How does a small protein hold on to a helical surface where alanines and other nonpolar residues lie among many charged side chains? The nonpolar parts offer little to hook around, while the arginines and glutamates are already well served by water. That is the problem posed by this HTH TetR-type domain-containing protein from Brevibacterium. All structures and binding effects here are computed, and none should be taken as a measurement.

The target sequence, possibly one domain of the protein, is: MGRREQIVESSLLVVAESGLKGLTHRAADKRAGLAEGSTGNLFPRRDDLIRAILRRLEARDVASFAEAHASRVSSPDDLAALLAHGVEQMLAPEGETLTRVRFTMMLAYPQATEAFHARFLRTLEKVMVRAGVDDDVEERARAVSSCFDGFLFHALSVDPRPVDTKAVAGAFRVLLSGSQPNP

The starting binder, a 90-residue minibinder, is: SAFGSINKLLAALPNDDETKKEKKQAEDLLELLEEGLEEYGDDDDVSEFKKVAKKLAKNVTTYVYENYLKDKGDEGKKLYDEAMAEAEAL

Predicted complex (target, then binder):
């Protein structure tokens, strides 16, 4: 792991633990166990760190959506299972820090994270059509993305319980298969 | 394009309704991977994206060959070998 990546990962931890207000060059140095000034050498401004964090979040999204495009879903049940697996992975120990930071950044930098949301919707629509969901695709995709974020947000805040993947898939199945989508 | 060899393999697919869908899905995937490689490919901050891109490029290459090109003999195998080498070089 290079020094630049080490600092970005430590900055993610600072944001997840202390919020965006807690992110400073000194906090990043301290969290990484680096000498004072180490972060400033690679990221002269705090905005340089913010951009690196946003790029790191976007890279995970792009990788996840590439995996969804590569999937062999052929039914709404397959897609519901794929979505539930996505929730599980974003809440797993190796994904949780990025997921916490993602919600912080959605609120702090909505214009930068709007592109993340748009990509999620486009991916969902394409995979939904492949899965045989071809009515009200745009409205269903918005509902599914809201539900997806709701599961993540509640699990990280007010409802911290282990993911029940079958129950989560059941919720997505309702949104994908209902004969009367929400008008 | 980072996926010239894989696109050549996709171009060898039969021209029927099922394979047109498979081709389109693969092309959508490759477009997204190429965008990600342009943005993150040389950036050590996001080294895991290249790992995912390599895995998915290999998987689509293998799937297309095994299901649609395996019976084309030496030409199909050549396309496969070139596409796999390209994916491995990511």
């Amino acid at each position: 792991m290079g020094r630049r990546e080490q600092i970005v990962e430590s900055s993610l931890l600072v944001v997840a633990e202390s919020g965006l207000k807690g992110l400073t060059h000194r906090a990043a140095d301290k969290r990484a166990g680096l000498a004072e000034g180490s972060t400033g050498n690679l990221f002269p401004r705090r905005d340089d760190l913010i951009r690196a964090i946003l790029r790191r979040l976007e890279a995970r999204d792009v990788a996840s959506f590439a995996e969804a495009h590569a999937s062999r879903v052929s039914s709404p049940d397959d897609l519901a299972a794929l979505l539930a697996h996505g929730v599980e992975q974003m809440l797993a120990p190796e994904g949780e820090t990025l997921t916490r930071v993602r919600f912080t950044m959605m609120l702090a930098y909505p214009q930068a994270t709007e592109a993340f949301h748009a990509r999620f919707l486009r991916t969902l629509e394409k995979v939904m059509v492949r899965a045989g969901v071809d009515d009200d695709v745009e409205e269903r995709a918005r509902a599914v993305s809201s539900c997806f974020d709701g599961f993540l947000f509640h699990a990280l805040s007010v409802d911290p319980r282990p993911v029940d993947t079958k129950a989560v898939a059941g919720a997505f199945r309702v949104l994908l298969s209902g004969s009367q989508p929400n008008p | 394009s980072a996926f010239g060899s894989i696109n050549k393999l996709l171009a060898a697919l039969p021209n029927d309704d099922e394979t047109k869908k498979e081709k389109k899905q693969a092309e959508d995937l490759l477009e997204l991977l190429e965008e990600g490689l342009e943005e993150y490919g040389d950036d050590d901050d996001v080294s895991e994206f290249k790992k995912v891109a390599k895995k998915l490029a290999k998987n689509v290459t293998t799937y297309v060959y095994e299901n649609y090109l395996k019976d084309k003999g030496d030409e199909g195998k050549k396309l496969y070998d070139e596409a796999m080498a390209e994916a491995e070089a990511l």

It meets the target with its second and third helices and the loop between them. Each mutant is built on, and compared with, the best design so far, called the reference.

Binder Val52, in helix 3, rests against target Ala63 and Glu67. How does V52I compare with the reference? Its predicted affinity is a close match, so valine stays. Isoleucine keeps the Ala63 contact but leaves Glu67, and its extra carbon appears to buy nothing.

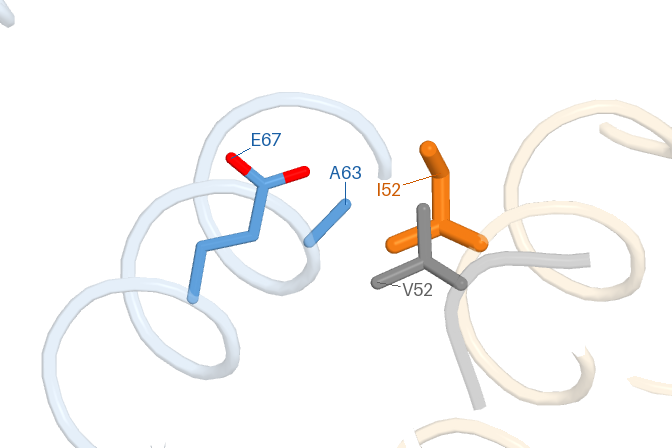
V52I near target Ala63 and Glu67, with the old side chain gray, the new one orange and target residues blue. Dashes in these pictures mark polar contacts in a single prediction; only those that persist from model to model count as bonds in the text.

The binder's loop residue Asp43 forms a salt bridge with target Arg55. Is D43P an upgrade? No, it is predicted to be a sideways move. Proline makes no lasting contact, but binder Asp45 picks up a bridge to Arg55, which may compensate.

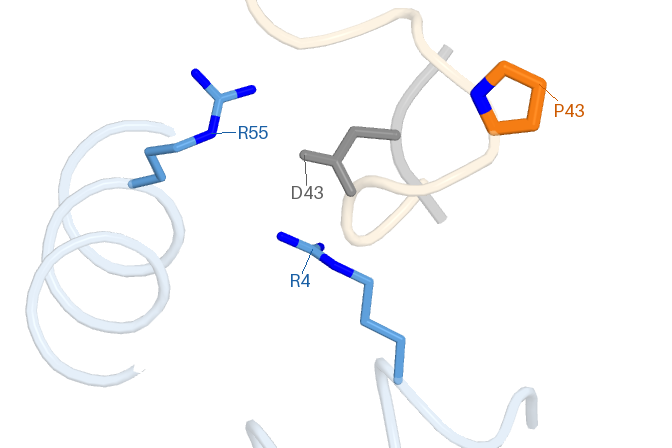
D43P with target Arg4 and Arg55.

Could D43Q, which puts a neutral amide in place of that same bridging aspartate, cost the binder some grip? No, the modelled grip stays as before, and Asp43 is retained. Glutamine hydrogen-bonds to target Arg55, and binder Asp45 again bridges to it while binder Glu39 lets go. This acidic stretch seems able to share the job.

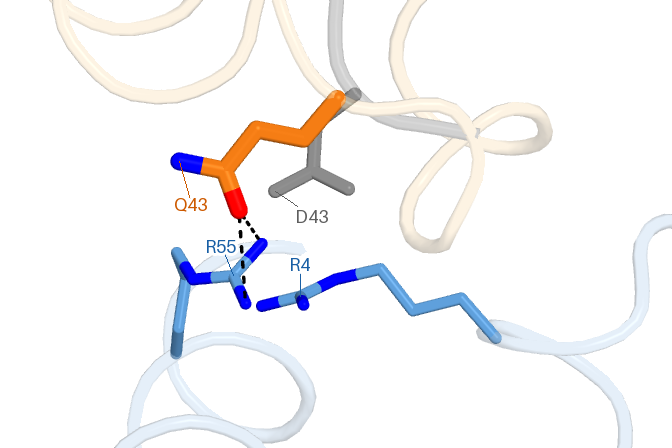
D43Q with target Arg4 and Arg55.

Binder Asp44 only grazes target Glu5, while binder Lys55 pairs with target Glu67. Should we keep or toss D44N+K55G? Toss it, since predicted binding worsens. The mutant has no reliable docked structure. Glycine removes a salt bridge and may destabilize helix 3, but the two mutations cannot be judged separately.

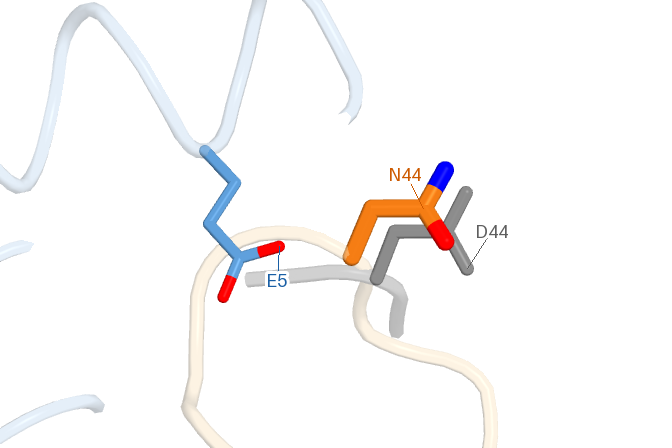
D44N near target Glu5, with the mutant laid onto the earlier design's pose.

Does binding survive V52W intact, with tryptophan replacing the binder valine that lies against target Ala63 and Glu67? No, it is predicted to weaken, and the binder's placement becomes uncertain. Since isoleucine is tolerated, the likely limit is room for the much larger indole ring.

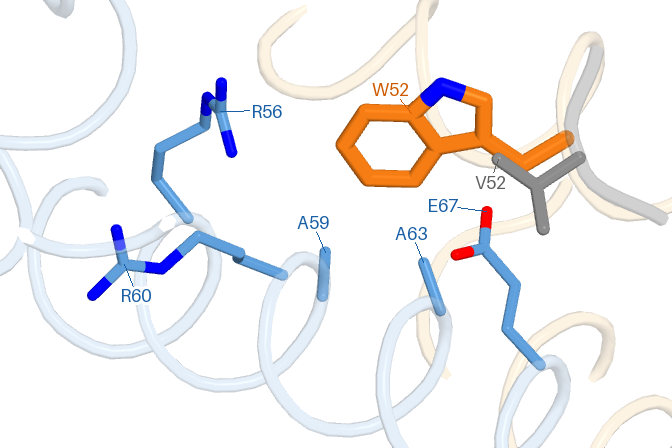
V52W among target Arg56, Ala59, Arg60, Ala63 and Glu67.

Binder Leu33 just brushes target Ala66, and binder Glu39 holds target Arg55 by a salt bridge and a backbone hydrogen bond. How does L33F+E39K compare with the reference? It falls far short in predicted affinity and yields no trustworthy pose. Lysine could repel the arginine, or phenylalanine could crowd its neighbors, and either might be responsible.

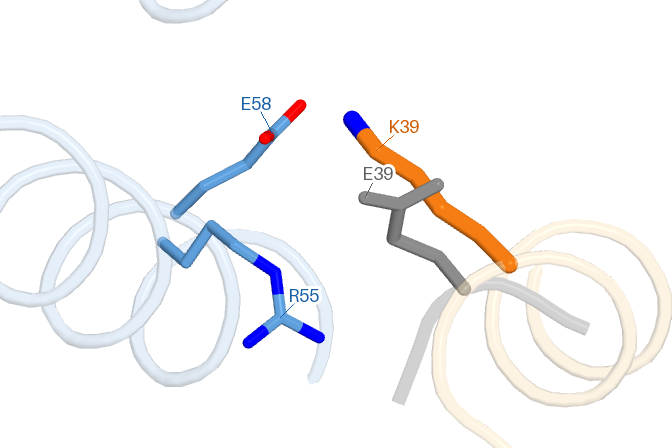
E39K near target Arg55 and Glu58, with the mutant laid onto the earlier design's pose.

Binder Tyr40, in helix 2, lies against target Arg55, Glu58 and Ala59 and hydrogen-bonds to Glu58. Is Y40F an upgrade? Yes, by prediction it is, and it becomes the reference. The ring keeps Glu58 and Ala59 and now reaches target Val62. Shedding the hydroxyl probably lets it settle onto more nonpolar surface. The gain comes despite losing that hydrogen bond and the salt bridges from binder Glu39 and Glu48 to target Arg55 and Arg56.

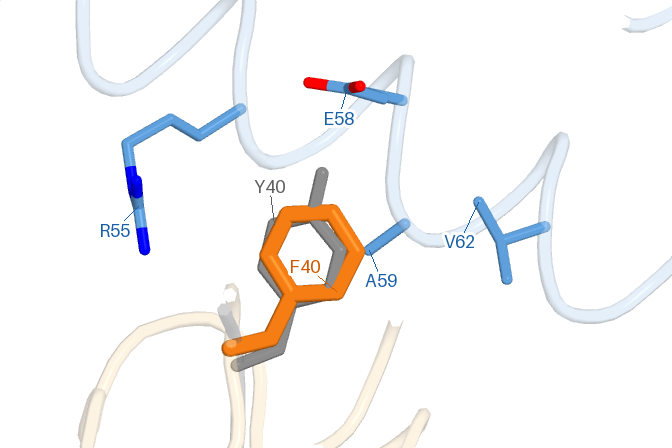
Y40F with target Arg55, Glu58, Ala59 and Val62.

Binder Glu22 forms a salt bridge with target Arg72, in a loop. Could E22N cost some grip? Yes, the computed grip loosens greatly. The shorter, neutral asparagine finds no steady partner, and binder Asp28 also loses target His69 and Lys126. Glu22 seems to anchor this end of helix 2.

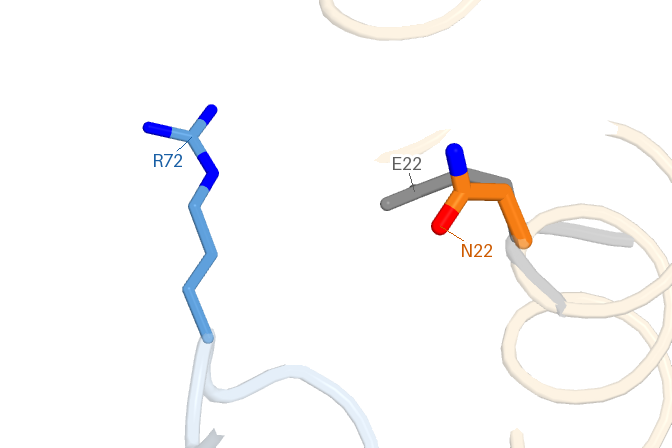
E22N with target Arg72.

Binder Leu29 nestles against target Ala66 and His69. Is L29F one to keep or toss? Toss it, as modelled binding worsens. Phenylalanine keeps both contacts and adds target Ala70, but the bridges from binder Asp28 to target Lys126 and binder Lys55 to target Glu67 disappear. The ring may shift the helices enough to disturb those pairs.

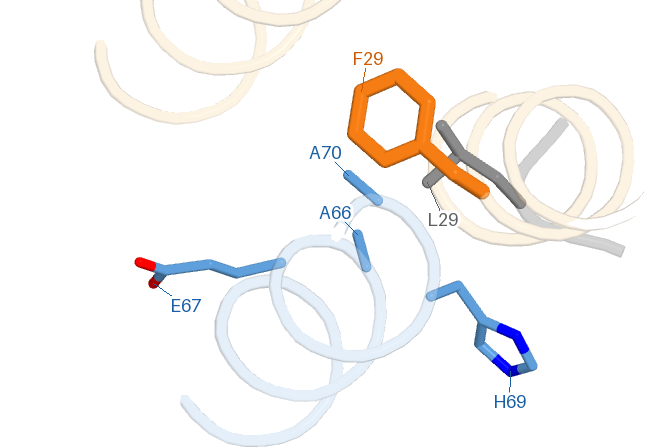
L29F with target Ala66, Glu67, His69 and Ala70.

Binder Ser47 hydrogen-bonds to target Glu5. Does binding survive S47F intact? Yes, it is predicted to hold level, so the reference stands. The ring lies on target Arg56, Ala59 and Ala63, while binder Val46 loses Ala59. The new packing perhaps only replaces what is given up.

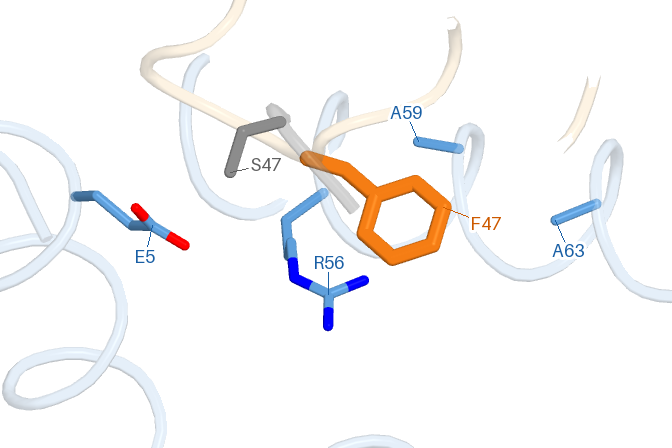
S47F with target Glu5, Arg56, Ala59 and Ala63.

Binder Leu32 covers target Val62, Phe65 and Ala66, and its neighbor Leu33 scarcely reaches Ala66. How does L32A+L33M compare with the reference? It falls short in computed affinity. Alanine retains only Ala66, methionine remains marginal, and binder Asp28 loses its bridge to target Lys126. Uncovering the nonpolar patch is a plausible cause, though neither mutation is tested alone.

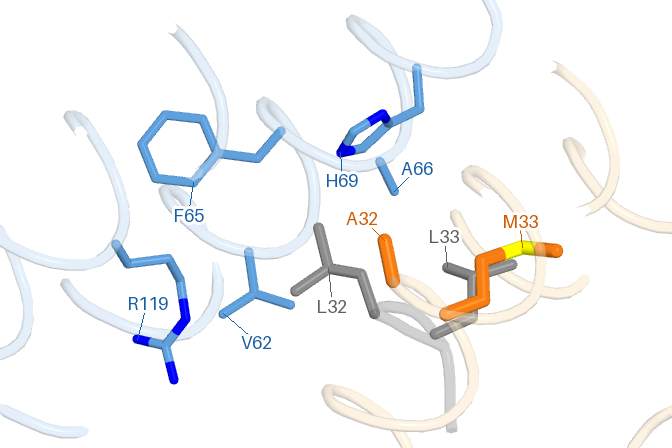
L32A+L33M with target Val62, Phe65, Ala66, His69 and Arg119.

In helix 3, binder Phe49 sits on target Val62 and binder Tyr63 leans on target Arg72. Is F49M+Y63F an upgrade? No, it is a large predicted downgrade. Both replacements keep those partners, and methionine adds target Glu58, although binder Phe40 slips off Val62 and binder Glu39 and Val46 also lose contacts. These changes do not clearly explain so large a drop or say which mutation causes it.

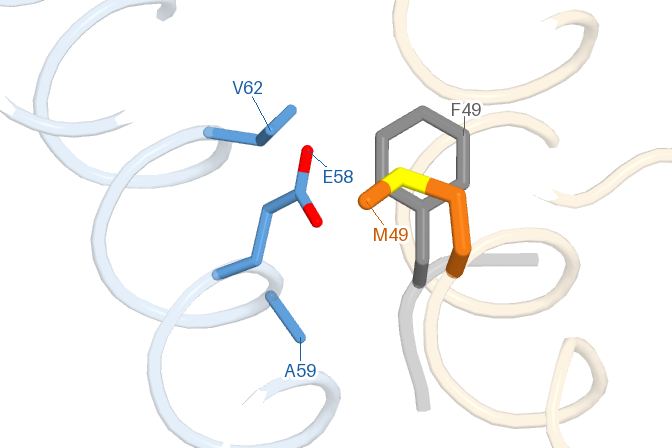
F49M near target Glu58, Ala59 and Val62, with the old binder laid onto the new pose.

Could L32F, replacing the binder leucine over target Val62, Phe65 and Ala66, cost some grip? No, the predicted grip tightens, and this mutant is the new reference. Phenylalanine keeps those contacts and extends to target His69 and Arg119. A broad ring probably covers this patch more fully, consistent with the setback for the mutant carrying alanine here.

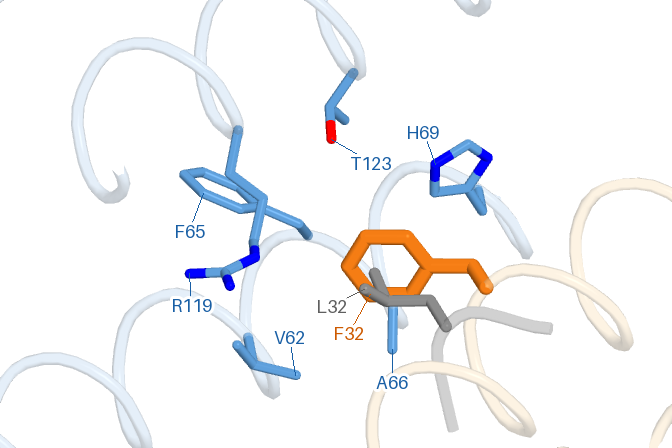
L32F with target Val62, Phe65, Ala66, His69 and Arg119.

Binder Gln25 hydrogen-bonds to the backbone of target His69 and Ser71 and touches target Arg130, while binder Leu56 rests on target Ala66, Glu67 and Ala70. Do we keep or toss Q25H+L56Y? Keep it as the reference, because modelled binding improves. Histidine preserves glutamine's contacts and adds packing against target Arg72. Tyrosine keeps leucine's partners, although binder Lys55 loses its bridge to Glu67. Both rings may cover more surface, but the credit belongs to the pair.

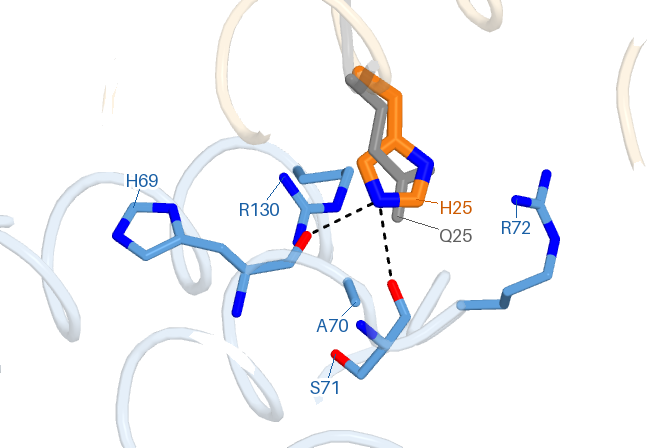
Q25H with target His69, Ala70, Ser71, Arg72 and Arg130.

Binder Asp45 forms a salt bridge with target Arg4 and touches target Ala52 and Arg55. Does binding survive D45Q intact? Yes, it is predicted to be about the same, and aspartate stays. Glutamine loses the bridge and only skims Ala52, Arg55 and Ala59, suggesting that this loop charge contributes little.

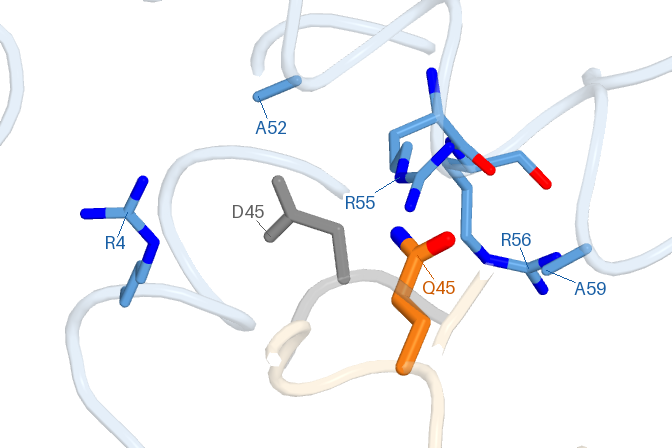
D45Q with target Arg4, Ala52, Arg55 and Ala59.

Binder Leu29 now lies on target His69 and Ala70, and binder Glu31 hardly touches target Lys126. How does L29A+E31I compare with the reference? Its predicted affinity is far lower, and no dependable pose emerges. Alanine may leave a gap, and isoleucine removes a negative charge near the lysine, but their effects cannot be separated.

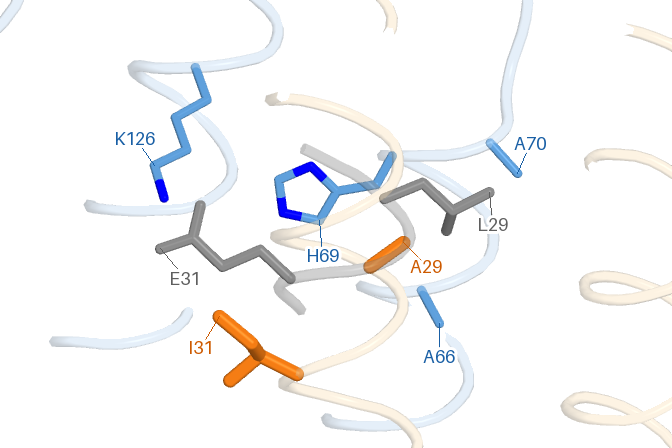
L29A+E31I with target Ala66, His69, Ala70 and Lys126.

The best design overall carries Q25H+L32F+Y40F+L56Y. It is predicted to bind far better than the starting binder, with a confidently modelled interface. Its sequence is: SAFGSINKLLAALPNDDETKKEKKHAEDLLEFLEEGLEEFGDDDDVSEFKKVAKKYAKNVTTYVYENYLKDKGDEGKKLYDEAMAEAEAL

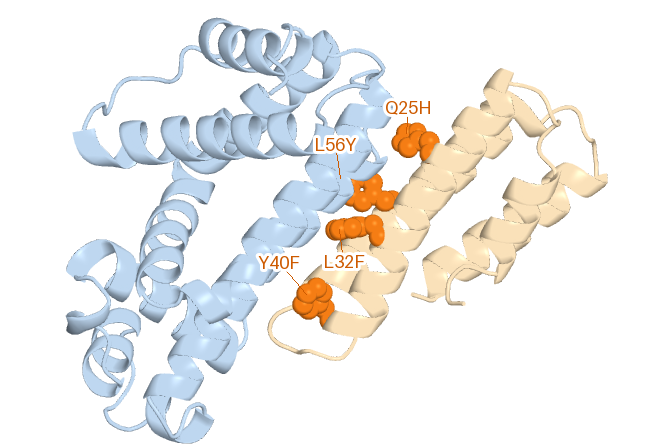
The final complex, with the target pale blue, the binder pale orange and the side chains that differ from the start as orange spheres.

What, then, does this target want? The predictions favor nonpolar coverage of the target helix running through Val62, Phe65, Ala66 and Ala70. Phenylalanine suits binder positions 32 and 40, leucine is preferred to phenylalanine at 29, and position 52 takes valine or isoleucine. Near target Arg72, they favor glutamate at binder position 22, along with His25 and Tyr56 as a pair. Binder Phe49 and Tyr63 are best left in place, since changing them together is costly.

The modelled salt bridges are unequal. The one from binder Glu22 appears important, and the one from binder Asp28 to target Lys126 vanishes in several weaker mutants, whereas binder Asp43 and Asp45 can each be replaced. The predictions argue against tryptophan at 52 and against neutralizing Glu22 with asparagine. Less certainly, because these come from double mutants, they argue against alanine at 29 or 32, lysine at 39 and glycine at 55.